Biochemist: A phenylalanine sits in a target loop, in the middle of the site. What protein is this, and what faces it?

Structural biologist: It is a FadR/GntR family transcriptional regulator from Pseudomonadota, possibly just one domain, and the binder is a nanobody. Every structure and outcome here is a model's prediction, untested by experiment.

Biochemist: The target sequence is: NRGSLSDTVYEALHELITTGAFAENSRLPSENDLALEYKVSRPVLRQALSRLRNEGLVESRQGSGSFVSRRATGSISFG

The starting nanobody, numbered sequentially rather than by an antibody scheme, is: QVQLQESGGGLVQPGGSLRLSCAASGTPIYYNVLGWYRQAPGKERELVASIFGEYLRNYAESVEGRFTISRDNVKNTLYLQMNSLKPEDTAMYYCRDYDYNSWGQGTQVTVSS

Structure prediction before any mutation:
Amino acid sequence: NRGSLSDTVYEALHELITTGAFAENSRLPSENDLALEYKVSRPVLRQALSRLRNEGLVESRQGSGSFVSRRATGSISFG
Amino acid sequence: QVQLQESGGGLVQPGGSLRLSCAASGTPIYYNVLGWYRQAPGKERELVASIFGEYLRNYAESVEGRFTISRDNVKNTLYLQMNSLKPEDTAMYYCRDYDYNSWGQGTQVTVSS
């Protein structure tokens, strides 16, 4: 057992962020909505978010939720 | 593979509304990660809104509260409802299917008095 639903959620969110599915400095969906979408408990979801936060991809804003860091998103380049 | 075609752009006065459509063909877009981007002259293309999973939406700060992204799985079509339009919203608007990394050709939105 890889044992970590948290790893799976982390990888999914990481891919969404790095492929540009979240706008710069945008608000993430709530922890409850994310947990419902990925079918995990809130503690499992929080573990995934903590990893993203430790990597600088998301940041918490007191009373306002979690946001995608400005440095986590790049401009989409078209050749 | 998916083919995407935007429509619904046009000229509108500030404060007006438009609804953009992105018709998909070739494969269902059901549950795909989809987004609307825009590119103003001289600027880089930027994400406006995205939809992923059944319930999840993300919006650029500049459009939150004014724009709404949605999808109709029966019509295989992504929508962007744009209300309270401002001159700053003037741009070519593109839809993207992230699962296939596919883009439409764009529809022009011009907000001018």

The first round changes the binder's asparagine 58 to tyrosine, in CDR2. What happens?

Structural biologist: Asn58 rests against that phenylalanine, target Phe22, and hydrogen-bonds to Ser26 and the backbone of Ala23 and Arg27. The replacement is predicted to impair binding. Tyrosine lies against Phe22 and Ala23 but loses those bonds, which probably anchor this loop.

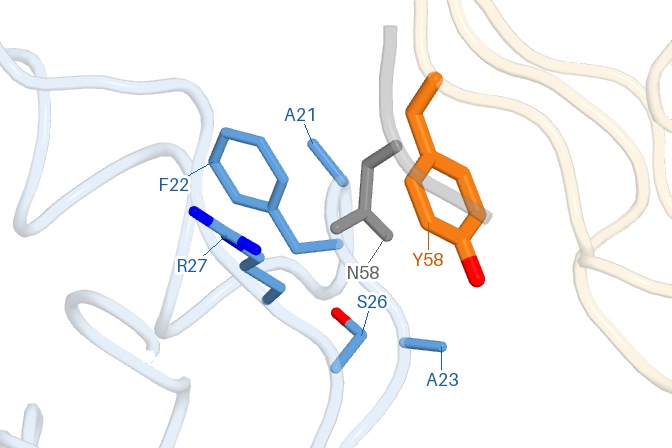
Asparagine 58 to tyrosine near target Phe22, Ser26 and Arg27, with the old side chain gray, the new orange and the target blue. Only one of the repeated predictions is pictured each time, with dashes for its possible hydrogen bonds; a bond that most other predictions lack is treated as absent in the text.

Biochemist: And tyrosine 55 to valine, also in CDR2?

Structural biologist: Tyr55 only grazes target Glu37. Predicted binding is essentially unchanged, and the starting design remains the reference. Valine grazes Glu37 too, so the ring seems dispensable here.

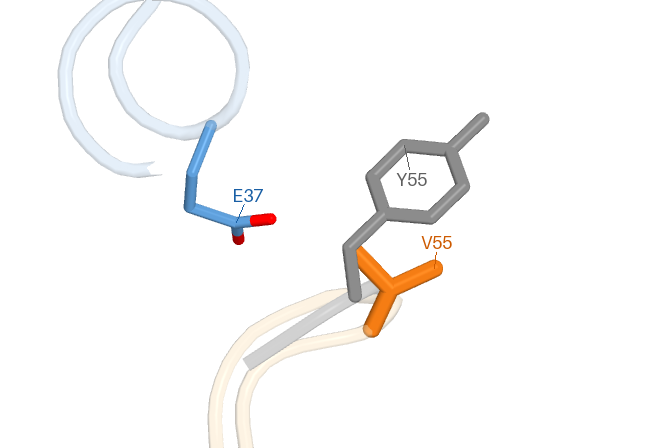
Tyrosine 55 to valine beside target Glu37.

Biochemist: What about phenylalanine 52 to aspartate?

Structural biologist: This CDR2 ring nestles against target Leu16, Phe22 and Pro29. The variant is far less likely to bind, by the model, and has no reliable placement. A short, charged side chain probably suits that greasy patch poorly.

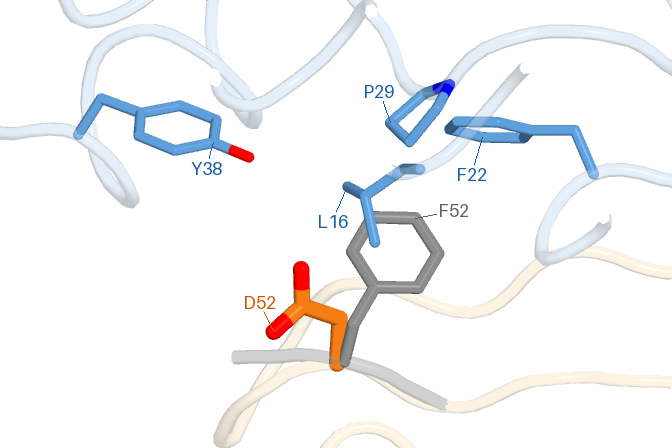
Phenylalanine 52 to aspartate, overlaid on the reference pose, with target Leu16, Phe22 and Pro29.

Biochemist: Leucine 56 to tyrosine?

Structural biologist: Leu56, in CDR2, fits against target Pro29, Asp33 and Glu37. Tyrosine is predicted to destabilize the complex severely. No trustworthy arrangement emerges; perhaps the rigid ring is too large for the space.

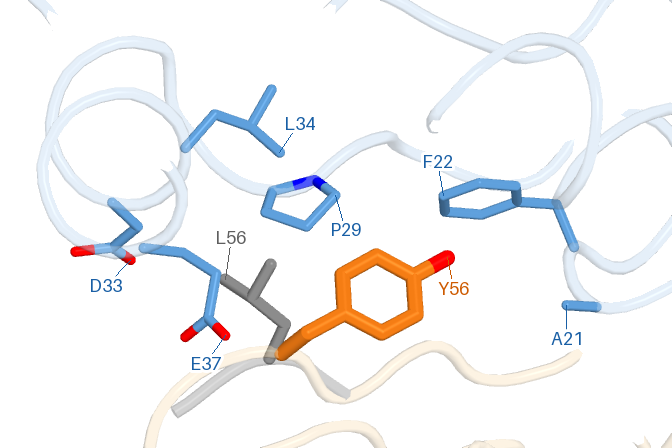
Leucine 56 to tyrosine, overlaid on the reference pose, with target Pro29, Asp33 and Glu37.

Biochemist: How does glycine 53 to tyrosine fare?

Structural biologist: Gly53 just brushes target Glu37. The variant scores far below the reference, and the model cannot dock it convincingly. CDR2 may need glycine's small size or backbone freedom here.

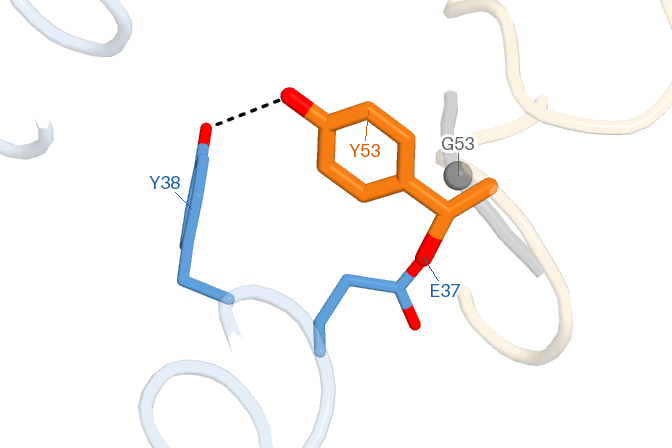
Glycine 53 to tyrosine near target Glu37 and Tyr38.

Biochemist: In CDR3, aspartate 99 to tyrosine?

Structural biologist: Asp99 has no lasting contact with the target. The replacement scores level with the reference. Tyrosine finds no partner either, and gains in CDR2 may offset lost framework contacts.

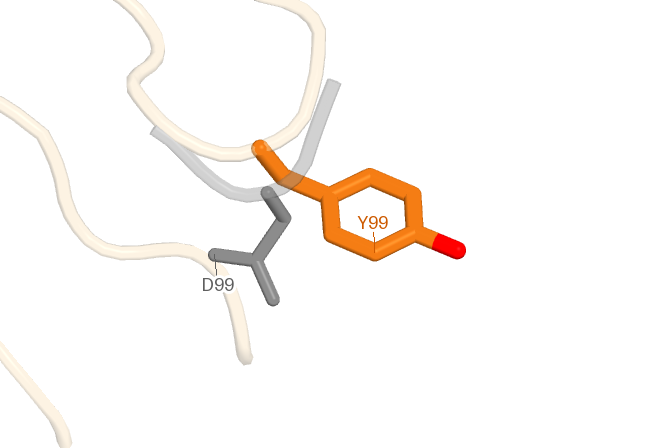
Aspartate 99 to tyrosine, with no target residue close enough to draw.

Biochemist: Tyrosine 59 to phenylalanine?

Structural biologist: Tyr59, in CDR2, skims target Ala23 and Ser26. Predicted binding holds steady. Phenylalanine skims the same residues, suggesting the hydroxyl contributes little.

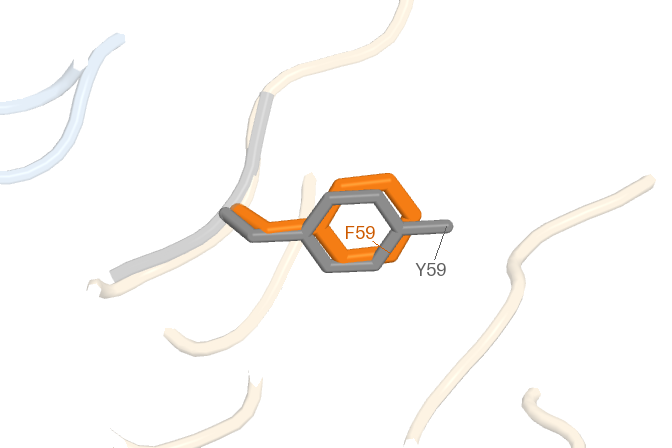
Tyrosine 59 to phenylalanine, with no target residue in view.

Biochemist: What does glutamate 54 to isoleucine do?

Structural biologist: Glu54, in CDR2, hydrogen-bonds through its backbone to target Glu37. The variant is about as likely to bind, by the model. Isoleucine keeps that bond, which needs no particular side chain, and binder Tyr55 draws closer to target Leu36 and Glu37.

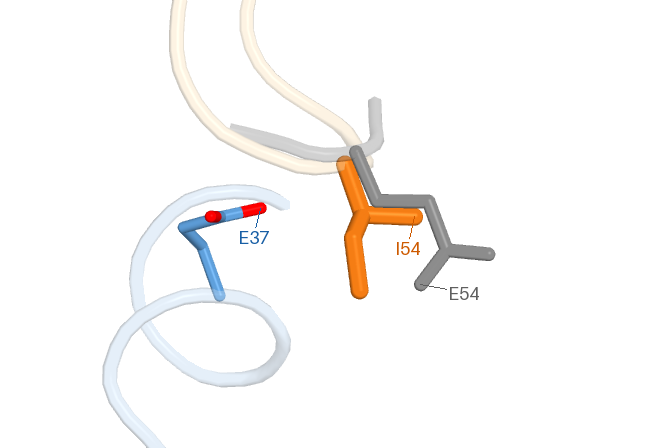
Glutamate 54 to isoleucine beside target Glu37.

Biochemist: And leucine 56 to methionine?

Structural biologist: Leucine lies against target Pro29, Asp33 and Glu37. The complex is predicted to be about equally stable. Methionine keeps those contacts, probably because a flexible hydrophobic chain fits where tyrosine cannot.

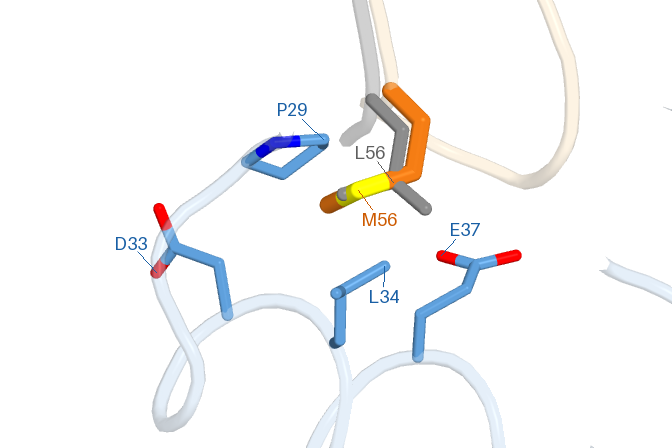
Leucine 56 to methionine among target Pro29, Asp33 and Glu37.

Biochemist: Asparagine 101 to aspartate, in CDR3?

Structural biologist: Asn101 makes no consistent target contact. The variant scores alongside the reference and is not kept. Aspartate also stays clear, though binder Tyr55 and Leu56 add contacts with the target helix bearing Glu37.

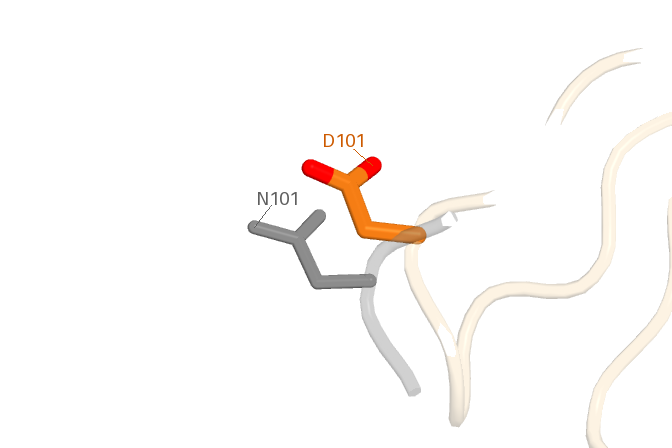
Asparagine 101 to aspartate, with no target residue nearby.

Biochemist: Asparagine 58 to threonine?

Structural biologist: Asn58 hydrogen-bonds to target Ala23, Ser26 and Arg27. With threonine, predicted binding is weaker. It touches Phe22 and Pro29 but, like tyrosine, loses the bonds, so asparagine's amide appears to be what counts.

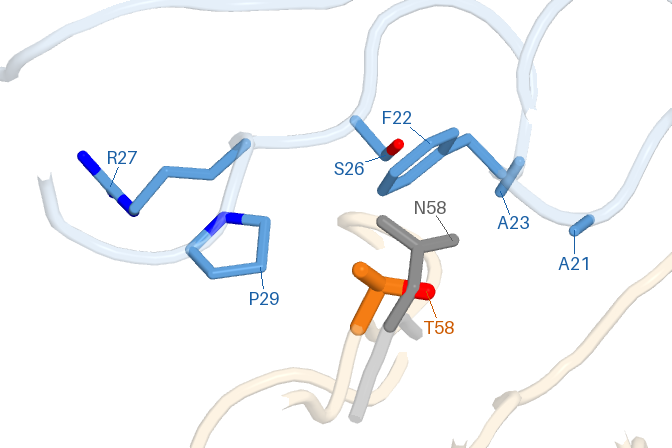
Asparagine 58 to threonine near target Phe22, Ser26, Arg27 and Pro29.

Biochemist: What comes of tyrosine 98 to valine?

Structural biologist: Tyr98, in CDR3, covers target Thr19, Gly20 and Ala21 and hydrogen-bonds to the Gly20 backbone. The replacement is predicted to improve binding, and this design becomes the reference. Valine merely brushes Thr19, while binder Arg96 gains contact with target Phe78. Shedding bulk may let the binder settle better.

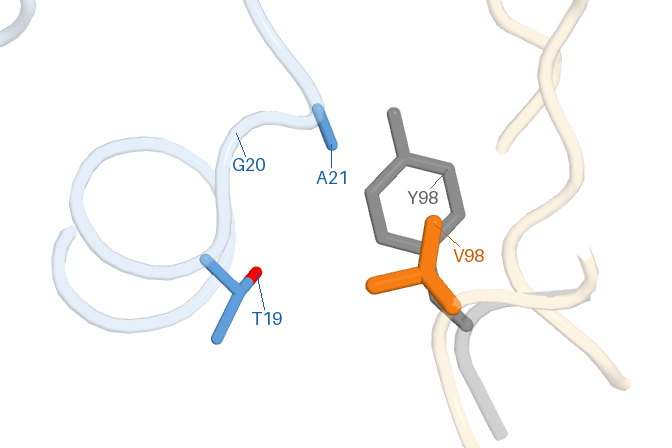
Tyrosine 98 to valine beside target Thr19, Gly20 and Ala21.

Biochemist: And asparagine 101 to aspartate on this background?

Structural biologist: Asn101 still has no regular partner on the target. This time the replacement is predicted to stabilize the complex, so Asp101 joins Val98 in the reference. Aspartate stays clear of the target, and binder Phe52 gains contact with target Glu37. The contacts do not explain why the background matters.

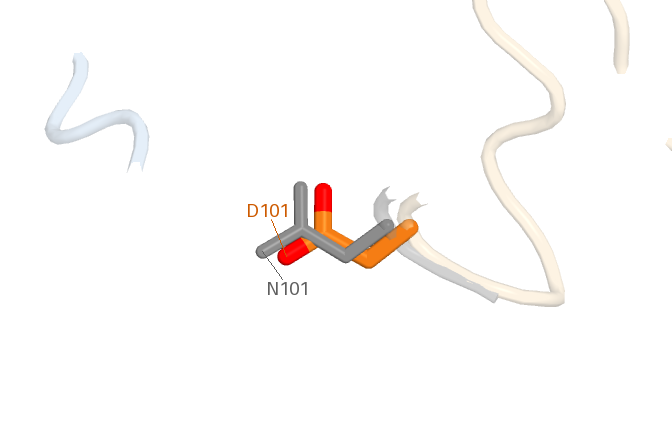
Asparagine 101 to aspartate, with no target residue within drawing range.

Biochemist: Valine 98 to phenylalanine?

Structural biologist: Val98 lightly touches target Thr19 and Ala21. Predicted binding is much weaker. The ring presses on Gly20 and Ala21, binder Tyr37 loses its hydrogen bond to the Gly20 backbone, and binder Phe52 shifts toward target Leu16 and Phe22. As with tyrosine, a ring here may crowd the loop.

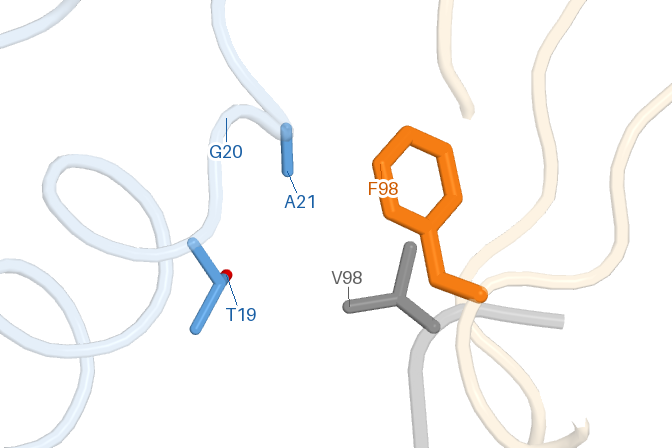
Valine 98 to phenylalanine beside target Thr19, Gly20 and Ala21.

Biochemist: Glutamate 54 to lysine?

Structural biologist: Glu54 has its backbone bond to target Glu37. Lysine scores below the reference. The bond survives, as it does with isoleucine, so the contacts leave this unexplained. Placing a positive charge near a glutamate is evidently not enough.

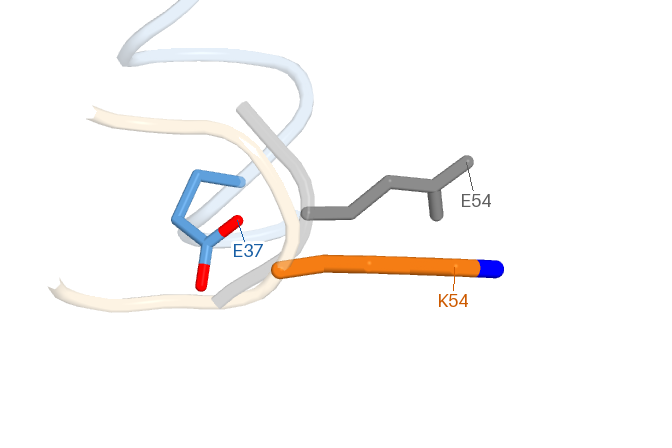
Glutamate 54 to lysine beside target Glu37.

Biochemist: What about phenylalanine 52 to lysine?

Structural biologist: In the current reference, Phe52 leans on target Glu37 and Tyr38. The variant is more likely to bind, by the model, and becomes the reference. Lysine lies along Leu16 and Tyr38. Its long hydrocarbon stem probably stands in for the ring, and its charge may suit the acidic surroundings, though no salt bridge appears.

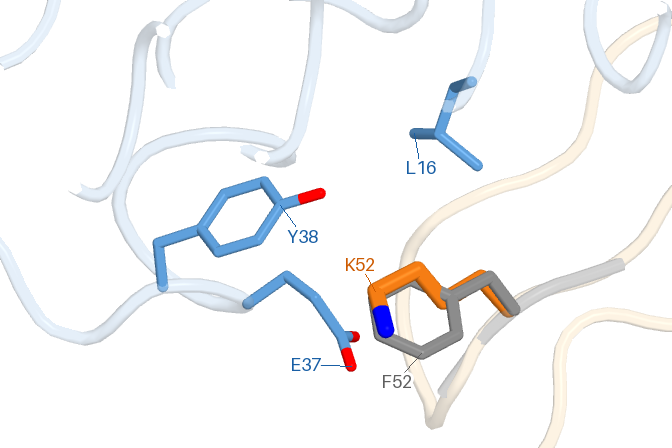
Phenylalanine 52 to lysine among target Leu16, Glu37 and Tyr38.

Biochemist: And lysine 52 to aspartate?

Structural biologist: Lys52 contacts target Leu16 and Tyr38. Aspartate is predicted to impair binding drastically, again leaving no dependable pose. It likely lacks the nonpolar reach of lysine or phenylalanine, and may repel target Glu37.

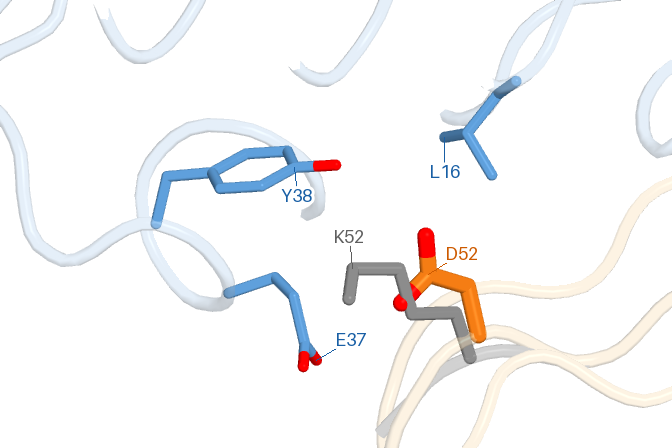
Lysine 52 to aspartate, overlaid on the reference pose, with target Leu16, Glu37 and Tyr38.

Biochemist: Which design is best overall?

Structural biologist: The one carrying Lys52, Val98 and Asp101. It scores far above the start, with a confidently predicted interface. Its sequence is: QVQLQESGGGLVQPGGSLRLSCAASGTPIYYNVLGWYRQAPGKERELVASIKGEYLRNYAESVEGRFTISRDNVKNTLYLQMNSLKPEDTAMYYCRDVDYDSWGQGTQVTVSS

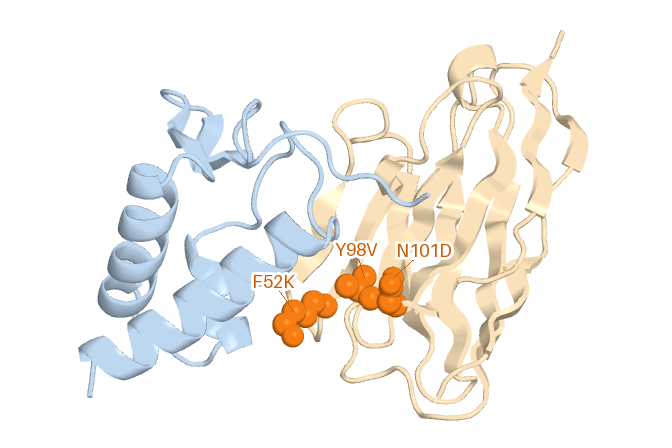
The final complex, with the target pale blue, the binder pale orange and the changed side chains as orange spheres.

Biochemist: So what does this target want from a binder?

Structural biologist: The predictions favor hydrogen bonds along the target's Thr19 to Arg27 stretch, supplied by binder Tyr37, Ser50, Arg96 and Asn58. Target Leu16 and Tyr38 take a side chain at 52 with a sizeable nonpolar part, lysine being the best tried. The groove by target Pro29 and Asp33 takes leucine or methionine at 56. Glycine suits 53, a small hydrophobic residue suits 98, and aspartate at 101 helps alongside Val98.

In the final model, binder Tyr37, Arg45, Arg96 and Trp103 also surround target Phe78, and binder Glu64 forms a salt bridge with target Arg27, though no round probes those positions. The predictions argue against aspartate at 52, tyrosine at 53 or 56, lysine at 54, aromatic rings at 98, and giving up the amide at 58.